# Side-chain replacements in an antibody Fv against a Persephonella protein

The starting design was an antibody Fv, a VH domain paired with a VL domain, modelled against a phage-related protein from Persephonella.

Target sequence: MAEILVLTDDKVYRLYILDSVVKDIDKLKDKRSIKSIKIGIGRLAERIPNKPEQWESIKGCENLFELKIKPYRLACYVKGMDILILHIWRVQKNMSKQKRVDIEKACRIAKEVKDEFEKLVRGI

Starting design: VH: QVQLVQSGAEVKKPGASVKVSCKASGYKFTFLVIHWVRQAPGQRLEWMGWIYVYNGETKYSQKFQGRVTITRDTSASTAYMELSSLRSEDTAVYYCAGSNGFLFLLNSMSYWGQGTLVTVSS VL: DIQMTQSPSTLSASVGDRVTITCRASQSIDDDLAWYQQKPGKAPKLLIYDASSLQSGVPSRFSGSGSGTEFTLTISSLQPDDFATYYCQQVYDEVLTFGQGTKVEIK

Structure prediction before any mutation:
């Protein structure tokens, strides 16, 4: 079972991340991509992006959004000022089937962790 | 909000070792990068190395490679720096400093301990 | 290692003066530069990160500029609390380095 880790709790938004996502990011071989992903996550703690090329809702999945850090996407579950990063994937050109698979996976993960996440948020 | 509290001053003989502790409080230790920085009297700041608490990865300055060891104890929210084969030139104030390694990998040192004076005299 | 060179080493100024300190890197470090203030007997304090971003709680009279190899810390109107030593630091490489420091003294 994936563990919910606290990233920040002293910024505008409180950020959380699944341990599985941390491991996925650490497995990337490209240090520039890792830096970009981590910088993009850090900026999310201060402000939700207001442009569709950076941040977009995921249709069919309640409270789930994409944070876009080209070529990567991060699925983010938003509850008020609390944001859980629960899935990361690389977008490849002409791979719309793969994008659908990753969005369905993100929705499934969100359902699996929703109760635990909302309980954690209430305890804050 | 975040505090780093270091162990007290030490007096050592040449050839001995010293181990300085740095306890973090008031925040999540897991994603910190803890740096060790020293300053000899009247001299510049000198970076010694870092540890990323999450996975234990370390990096050391070439100058201190082979003499410095940086470790952590996650259950105690504490990092340690051990410097061996001490010389009089190692007399300095030793600081620990923290950055958020996940969000701001190897970024600026936002949190500083109070410093630990290590005196090496015969 | 990336060498960081500050100038001047010592600067004498009066309260109200505009103070400028420069920092040069031996290679491009993009905007991965921090500025610290240190008073005698105290730990350093972060002033500026990412070359130009002001750390929370730092007065707005402090500003940073530059990218690549040339960087500047400016104090627009020096206050009594600002007499201190200032250090730049690159955070571009895994091996971090400080400049040698600039002491700002009362004239």
């Amino acid at each position: 079972m994936a563990e919910i880790l606290v990233l920040t709790d002293d910024k505008v938004y409180r950020l959380y991340i699944l341990d599985s996502v941390v491991k996925d990011i650490d497995k990337l071989k490209d240090k520039r991509s890792i830096k970009s992903i981590k910088i993009g996550i850090g900026r999310l703690a201060e402000r939700i992006p207001n442009k569709p090329e950076q941040w977009e809702s995921i249709k069919g999945c309640e409270n789930l959004f994409e944070l876009k850090i080209k070529p990567y996407r991060l699925a983010c579950y938003v509850k008020g000022m609390d944001i859980l990063i629960l899935h990361i994937w690389r977008v490849q050109k002409n791979m719309s089937k793969q994008k659908r698979v990753d969005i369905e996976k993100a929705c499934r993960i969100a359902k699996e962790v929703k109760d635990e996440f909302e309980k954690l948020v209430r305890g804050i | 909000q975040v505090q780093l509290v270091q162990s007290g001053a030490e007096v050592k003989k040449p050839g001995a070792s010293v181990k300085v502790s740095c306890k973090a409080s008031g925040y999540k230790f897991t994603f910190l990068v803890i740096h060790w920085v020293r300053q000899a009297p009247g001299q510049r700041l000198e970076w010694m190395g870092w540890i990323y608490v999450y996975n234990g990865e370390t990096k050391y300055s070439q100058k201190f490679q082979g003499r410095v060891t940086i470790t952590r104890d996650t259950s105690a929210s504490t990092a340690y720096m051990e410097l061996s084969s001490l010389r009089s030139e190692d007399t300095a104030v030793y600081y620990c400093a923290g950055s958020n390694g996940f969000l701001f990998l190897l970024n600026s040192m936002s949190y500083w301990g109070q410093g630990t004076l290590v005196t090496v005299s015969s | 290692d990336i060498q960081m060179t500050q100038s001047p080493s010592t600067l004498s100024a009066s309260v109200g003066d505009r103070v400028t300190i420069t920092c040069r890197a031996s290679q491009s470090i993009d905007d991965d530069l921090a500025w610290y203030q240190q008073k005698p007997g105290k730990a350093p304090k972060l002033l500026i990160y990412d070359a130009s971003s002001l750390q929370s709680g730092v007065p707005s009279r402090f500003s940073g500029s530059g990218s690549g190899t040339e960087f500047t810390l400016t104090i627009s109107s020096l206050q009594p609390d600002d007499f201190a030593t200032y250090y730049c630091q690159q955070v571009y490489d895994e091996v971090l380095t400080f400049g040698q420091g600039t002491k700002v003294e009362i004239k």

Binder residues are labelled VH or VL and numbered sequentially along each chain. All structures and outcomes here were computational predictions, untested by experiment.

The Fv sat against target helices and a neighbouring strand and loop. In CDR-H1, VH K28 rested on target V6, and VH F31 on target L5, L7 and V22. VH Y54 in CDR-H2 also met target V22, while VH F102 in CDR-H3 lay against target L7, K38 and I41. In CDR-L1, VL D32 formed a salt bridge with target K35.

## Round 1: VH Y54K and F102D

Charged residues replaced two aromatics: VH Y54, which touched target V22, and VH F102, which touched target L7, K38 and I41. Relative to the starting design, the pair made the Fv a far poorer predicted binder and was dropped.

The variant could not be placed reliably on the target. Burying charge against greasy side chains was probably costly, although this round could not apportion the blame.

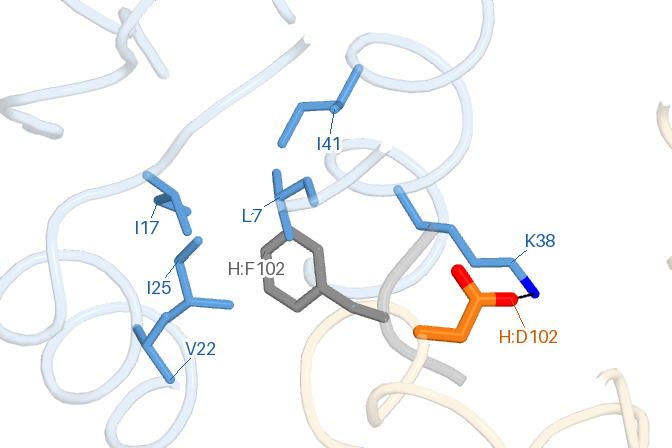
VH F102D near target L7, K38 and I41, with the old side chain gray, the new one orange and target residues blue. The close-ups each come from a single predicted structure, whose polar contacts are dashed; the text goes by what most predictions agree on, which may be fewer bonds.

## Round 2: VH F31Y

This replacement added a hydroxyl to the CDR-H1 ring that met target L5, L7 and V22. The computed outcome was negative for binding, so phenylalanine stayed.

No dependable pose emerged. A hydroxyl needs room and a hydrogen-bond partner, and this hydrophobic patch may have offered neither.

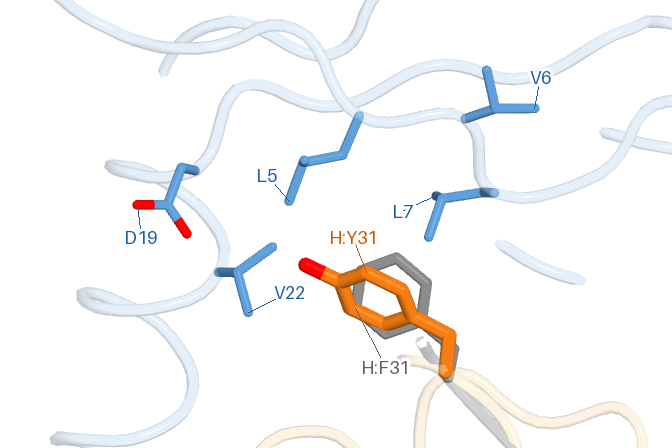
VH F31Y, overlaid on the earlier pose, near target L5, L7 and V22.

## Round 3: VH F31I and L103M

VH F31, on target L5, L7 and V22, became isoleucine, while VH L103 in CDR-H3, which only grazed target K38 and I41, became methionine. Together they left the predicted interaction about where it was, and neither was kept.

VH I31 reached only target L7, and VH M103 settled against target I41. Hydrophobic substitutes seemed tolerable, though a gain at one position could have masked a loss at the other.

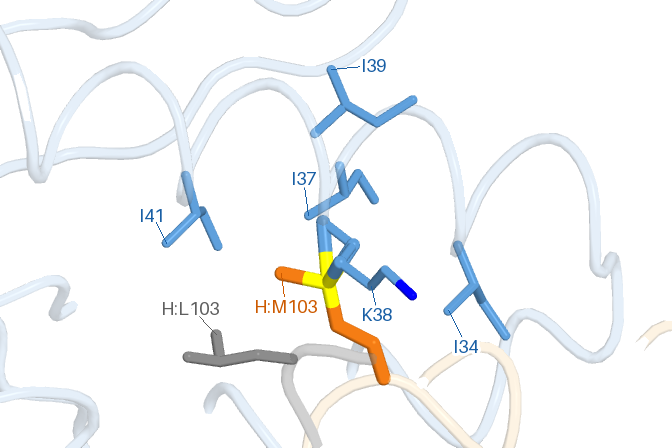
VH L103M near target K38 and I41, with the old binder overlaid on the new pose.

## Round 4: VH F102A

Alanine removed the ring that lay against target L7, K38 and I41. For this binder, the replacement was predicted to hinder binding, and it was set aside.

The variant's position on the target was uncertain. Since alanine added no charge, the loss of hydrophobic bulk was the likely cause.

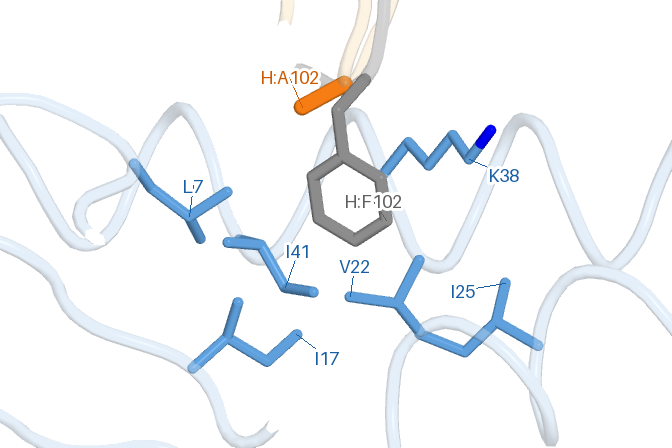
VH F102A, overlaid on the earlier pose, near target L7, K38 and I41.

## Round 5: VH L103Q

Glutamine put a polar amide where leucine had brushed target K38 and I41. In silico, affinity declined relative to the best design so far, so leucine remained.

No trustworthy pose was found. Alongside the methionine of round 3, this suggested that even a lightly engaged position could need nonpolar character.

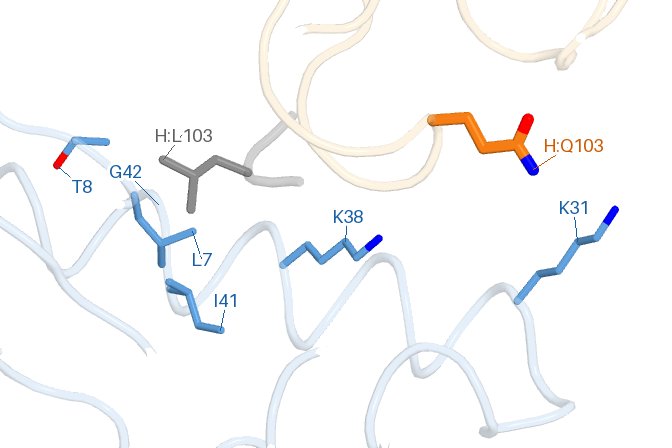
VH L103Q, overlaid on the earlier pose, near target K38 and I41.

## Round 6: VH F31M and F102Q

Flexible side chains replaced VH F31, on target L5, L7 and V22, and VH F102, on target L7, K38 and I41. With both changes, the Fv was expected to bind less tightly, and the starting design stood.

Again the pose was unresolved. Losing the VH F102 ring might have sufficed, as in round 4, so methionine could not be judged separately.

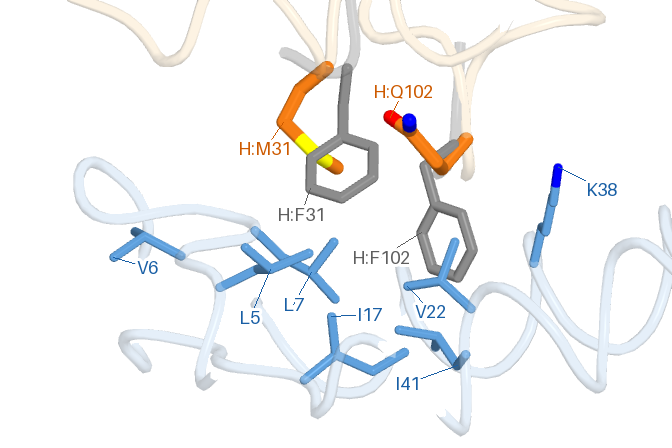
VH F31M and F102Q, overlaid on the earlier pose, near target L5, L7, V22, K38 and I41.

## Round 7: VH E57K and G101E

One replacement reversed a charge in CDR-H2, and the other put an acid into CDR-H3. Neither original residue touched the target consistently. The pair made the Fv a better predicted binder, and both were carried forward.

Neither new side chain made a steady contact either, although VH Y27 now rested on target D10. These contacts did not explain the gain, and neither replacement could take sole credit.

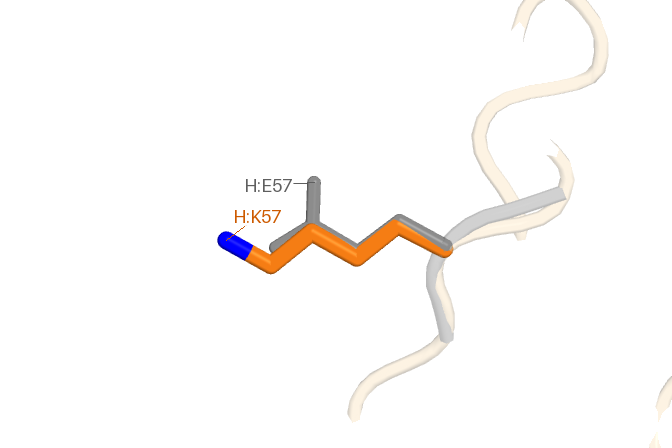
VH E57K, with the old binder overlaid on the new pose and no target residue close enough to draw.

## Round 8: VH K28T

A short, branched threonine replaced the CDR-H1 lysine that leaned on target V6. Against the best design so far, the computed outcome was positive for binding, and the replacement was kept.

VH T28 sat against target T8. Its neighbour VH Y27 left target D10 for V6 and gained a backbone hydrogen bond to target D9. The shorter side chain plausibly let CDR-H1 fit more closely along the target's strand and loop.

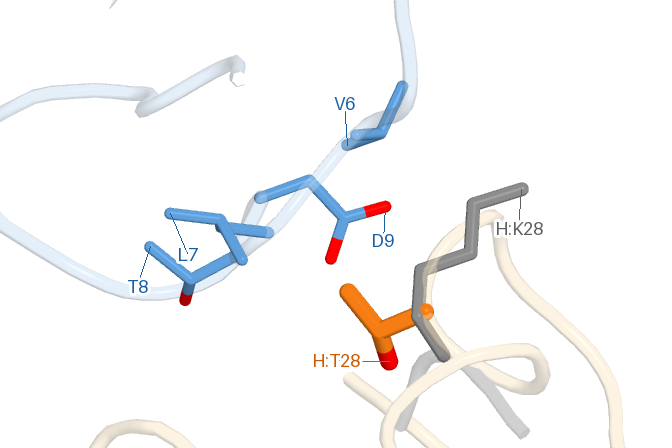
VH K28T beside target V6, L7, T8 and D9.

## Round 9: VH F102G

Glycine removed the whole side chain from a position that now touched target L7, V22, K38 and I41. This greatly weakened the modelled interaction and was rejected.

VH G102 only skimmed target K38, and the pose shifted. VH F104 moved onto target V22 and I25, but the hydrogen bonds from VH Y27 to target D9 and from VH Y54 to target D19 disappeared, as did the contact of VH T28 with target T8. Consistent with every earlier variant here, the VH F102 ring appeared to anchor the binder.

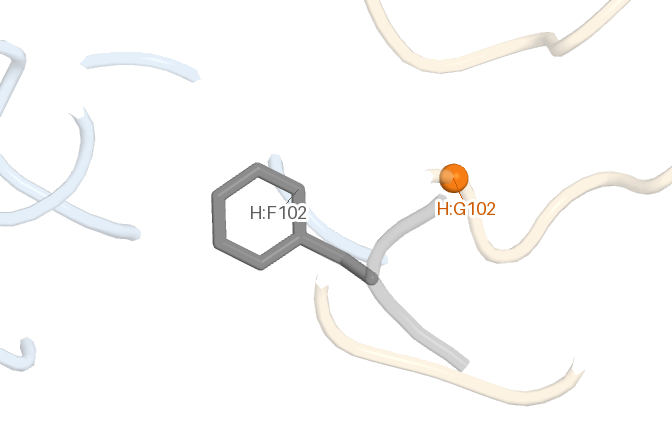
VH F102G, with the old binder overlaid on the new pose and no target residue near enough to show.

## Round 10: VH L106F

A larger aromatic replaced a CDR-H3 leucine that had no consistent target contact. The change was predicted to be roughly neutral for binding and was not retained.

VH F106 reached target K11, and VH F104 met target K35, while VH F102 traded target K38 for I25. The contacts seemed to have been redistributed without net benefit.

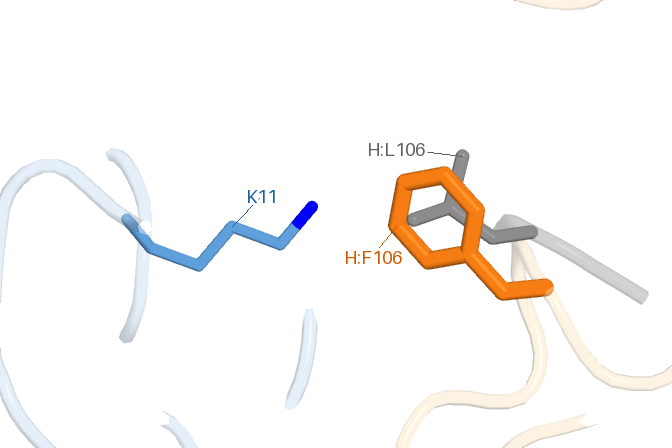
VH L106F beside target K11.

## Round 11: VL D31N and D50L

Two aspartates, neither in steady contact with the target, became asparagine in CDR-L1 and leucine in CDR-L2. In silico, affinity improved over the best design so far, and both replacements were adopted.

VL N31 hydrogen-bonded to target K35, and VL L50 lay against target I39. Each suited its partner on the helix, an amide for the lysine and a hydrocarbon for the isoleucine, so either or both could have contributed.

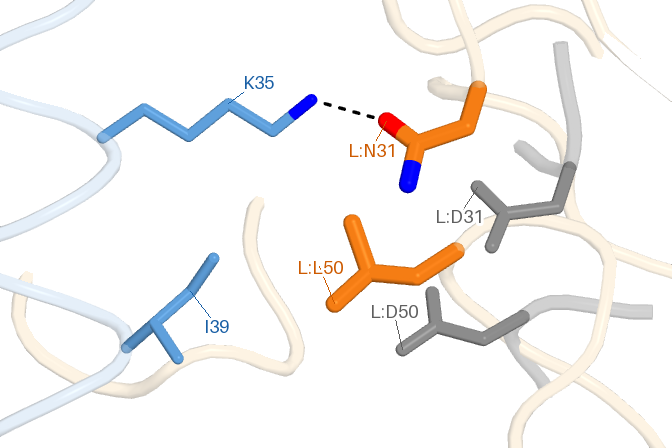
VL D31N and D50L with target K35 and I39.

## Round 12: VH Y54K

This time lysine was tried alone, replacing a tyrosine that rested on target V22 and hydrogen-bonded to target D19. The Fv was expected to bind much less tightly, so tyrosine stayed.

VH K54 formed a salt bridge with target D26, and VH Q1 picked up target D9 and D10. However, both tyrosine contacts vanished, along with those of VH T28 to target T8, VH F31 to target V6 and VL N31 to target K35. The new charge pair apparently could not make up for a ring and hydroxyl that held the pose.

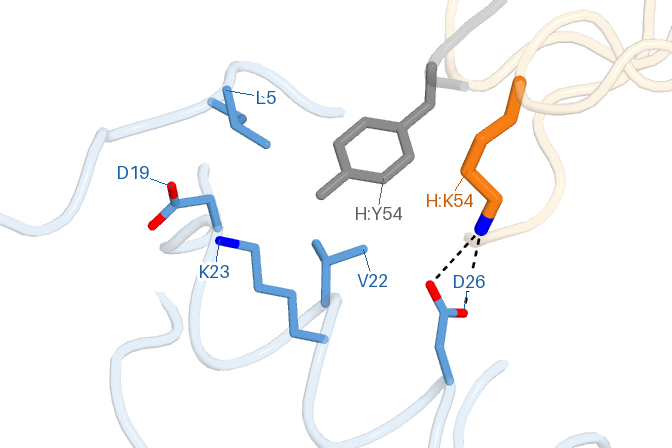
VH Y54K near target D19, V22 and D26.

## Round 13: VH F31Y

Tyrosine was tried again, with VH F31 now nestled among target L5, V6, L7, I17 and V22. Relative to the best design so far, it made the Fv a far poorer predicted binder and was discarded.

VH Y31 retained only target L5 and V22. VH Y54 lost its hydrogen bond to target D19, while VH Q1 met target D10 and VH L106 met target K35. As in round 2, the hydroxyl probably kept the ring from seating in the hydrophobic patch.

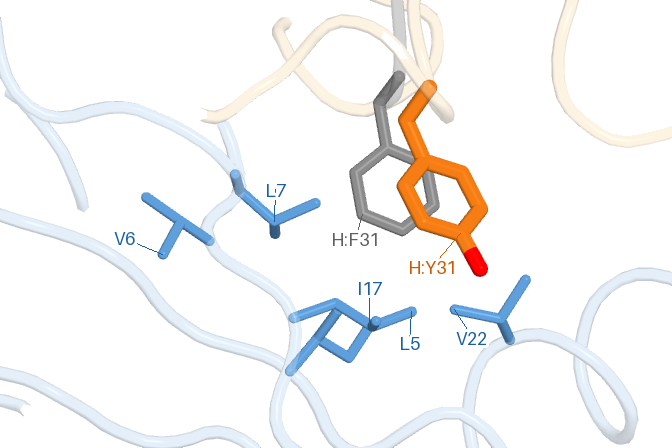
VH F31Y among target L5, V6, L7, I17 and V22.

## Round 14: VH Y52R

Arginine replaced a CDR-H2 tyrosine that made no lasting target contact. The computed outcome was positive for binding, and the replacement was kept.

VH R52 formed a salt bridge with target D26, which seemingly outweighed any repulsion from nearby target K38. VH K54 had reached the same aspartate in round 12, but here the charge came from an idle position and left VH Y54 in place.

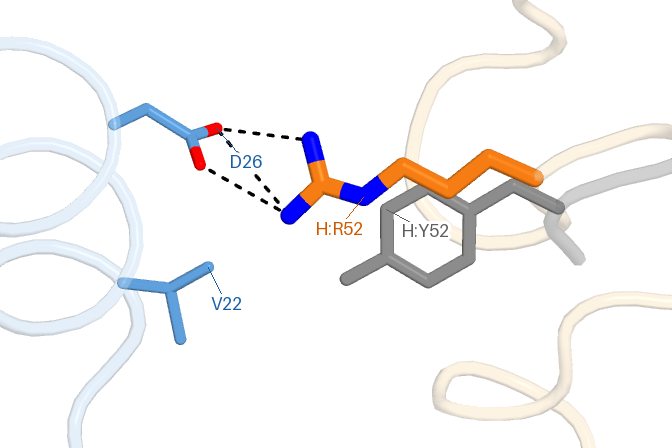
VH Y52R near target V22 and D26.

## The resulting design

Round 14 gave the best design overall: VH: QVQLVQSGAEVKKPGASVKVSCKASGYTFTFLVIHWVRQAPGQRLEWMGWIRVYNGKTKYSQKFQGRVTITRDTSASTAYMELSSLRSEDTAVYYCAGSNEFLFLLNSMSYWGQGTLVTVSS VL: DIQMTQSPSTLSASVGDRVTITCRASQSIDNDLAWYQQKPGKAPKLLIYLASSLQSGVPSRFSGSGSGTEFTLTISSLQPDDFATYYCQQVYDEVLTFGQGTKVEIK

It carried VH K28T, Y52R, E57K and G101E with VL D31N and D50L, and was predicted to bind far better than the start. In its confidently modelled interface, VH E101 now formed a salt bridge with target K38, a contact not evident when it was introduced.

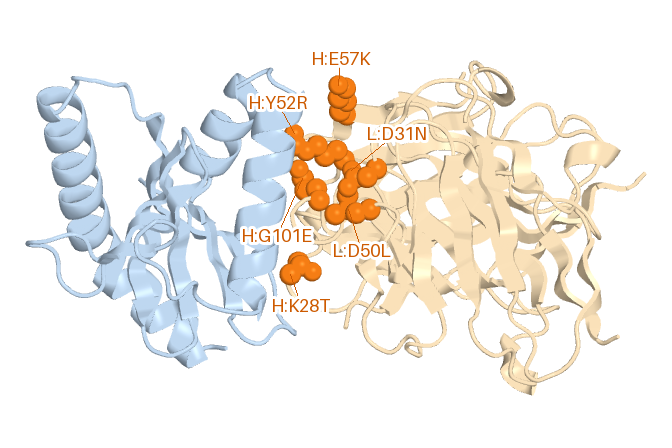
The final complex, with the target pale blue, the binder pale orange and side chains differing from the start as orange spheres.

## What this target wants from a binder

The predictions favored a hydrophobic core: phenylalanine at VH 31 against target L5, V6, L7, I17 and V22, and at VH 102 against target L7, K38 and I41. They also favored tyrosine at VH 54, spanning target V22 and D19, a nonpolar residue at VH 103, and a compact threonine at VH 28 beside target T8 and D9.

Around that core, they favored complementary partners, notably arginine at VH 52 for target D26. The best design also offered VH E101 to target K38, VL N31 and D32 to target K35, and VL L50 to target I39, though none of these was tested alone.

The changes to avoid, on these predictions, were a hydroxyl on the VH 31 ring, small or polar residues at VH 102, glutamine at VH 103, and giving up VH Y54 for a salt bridge.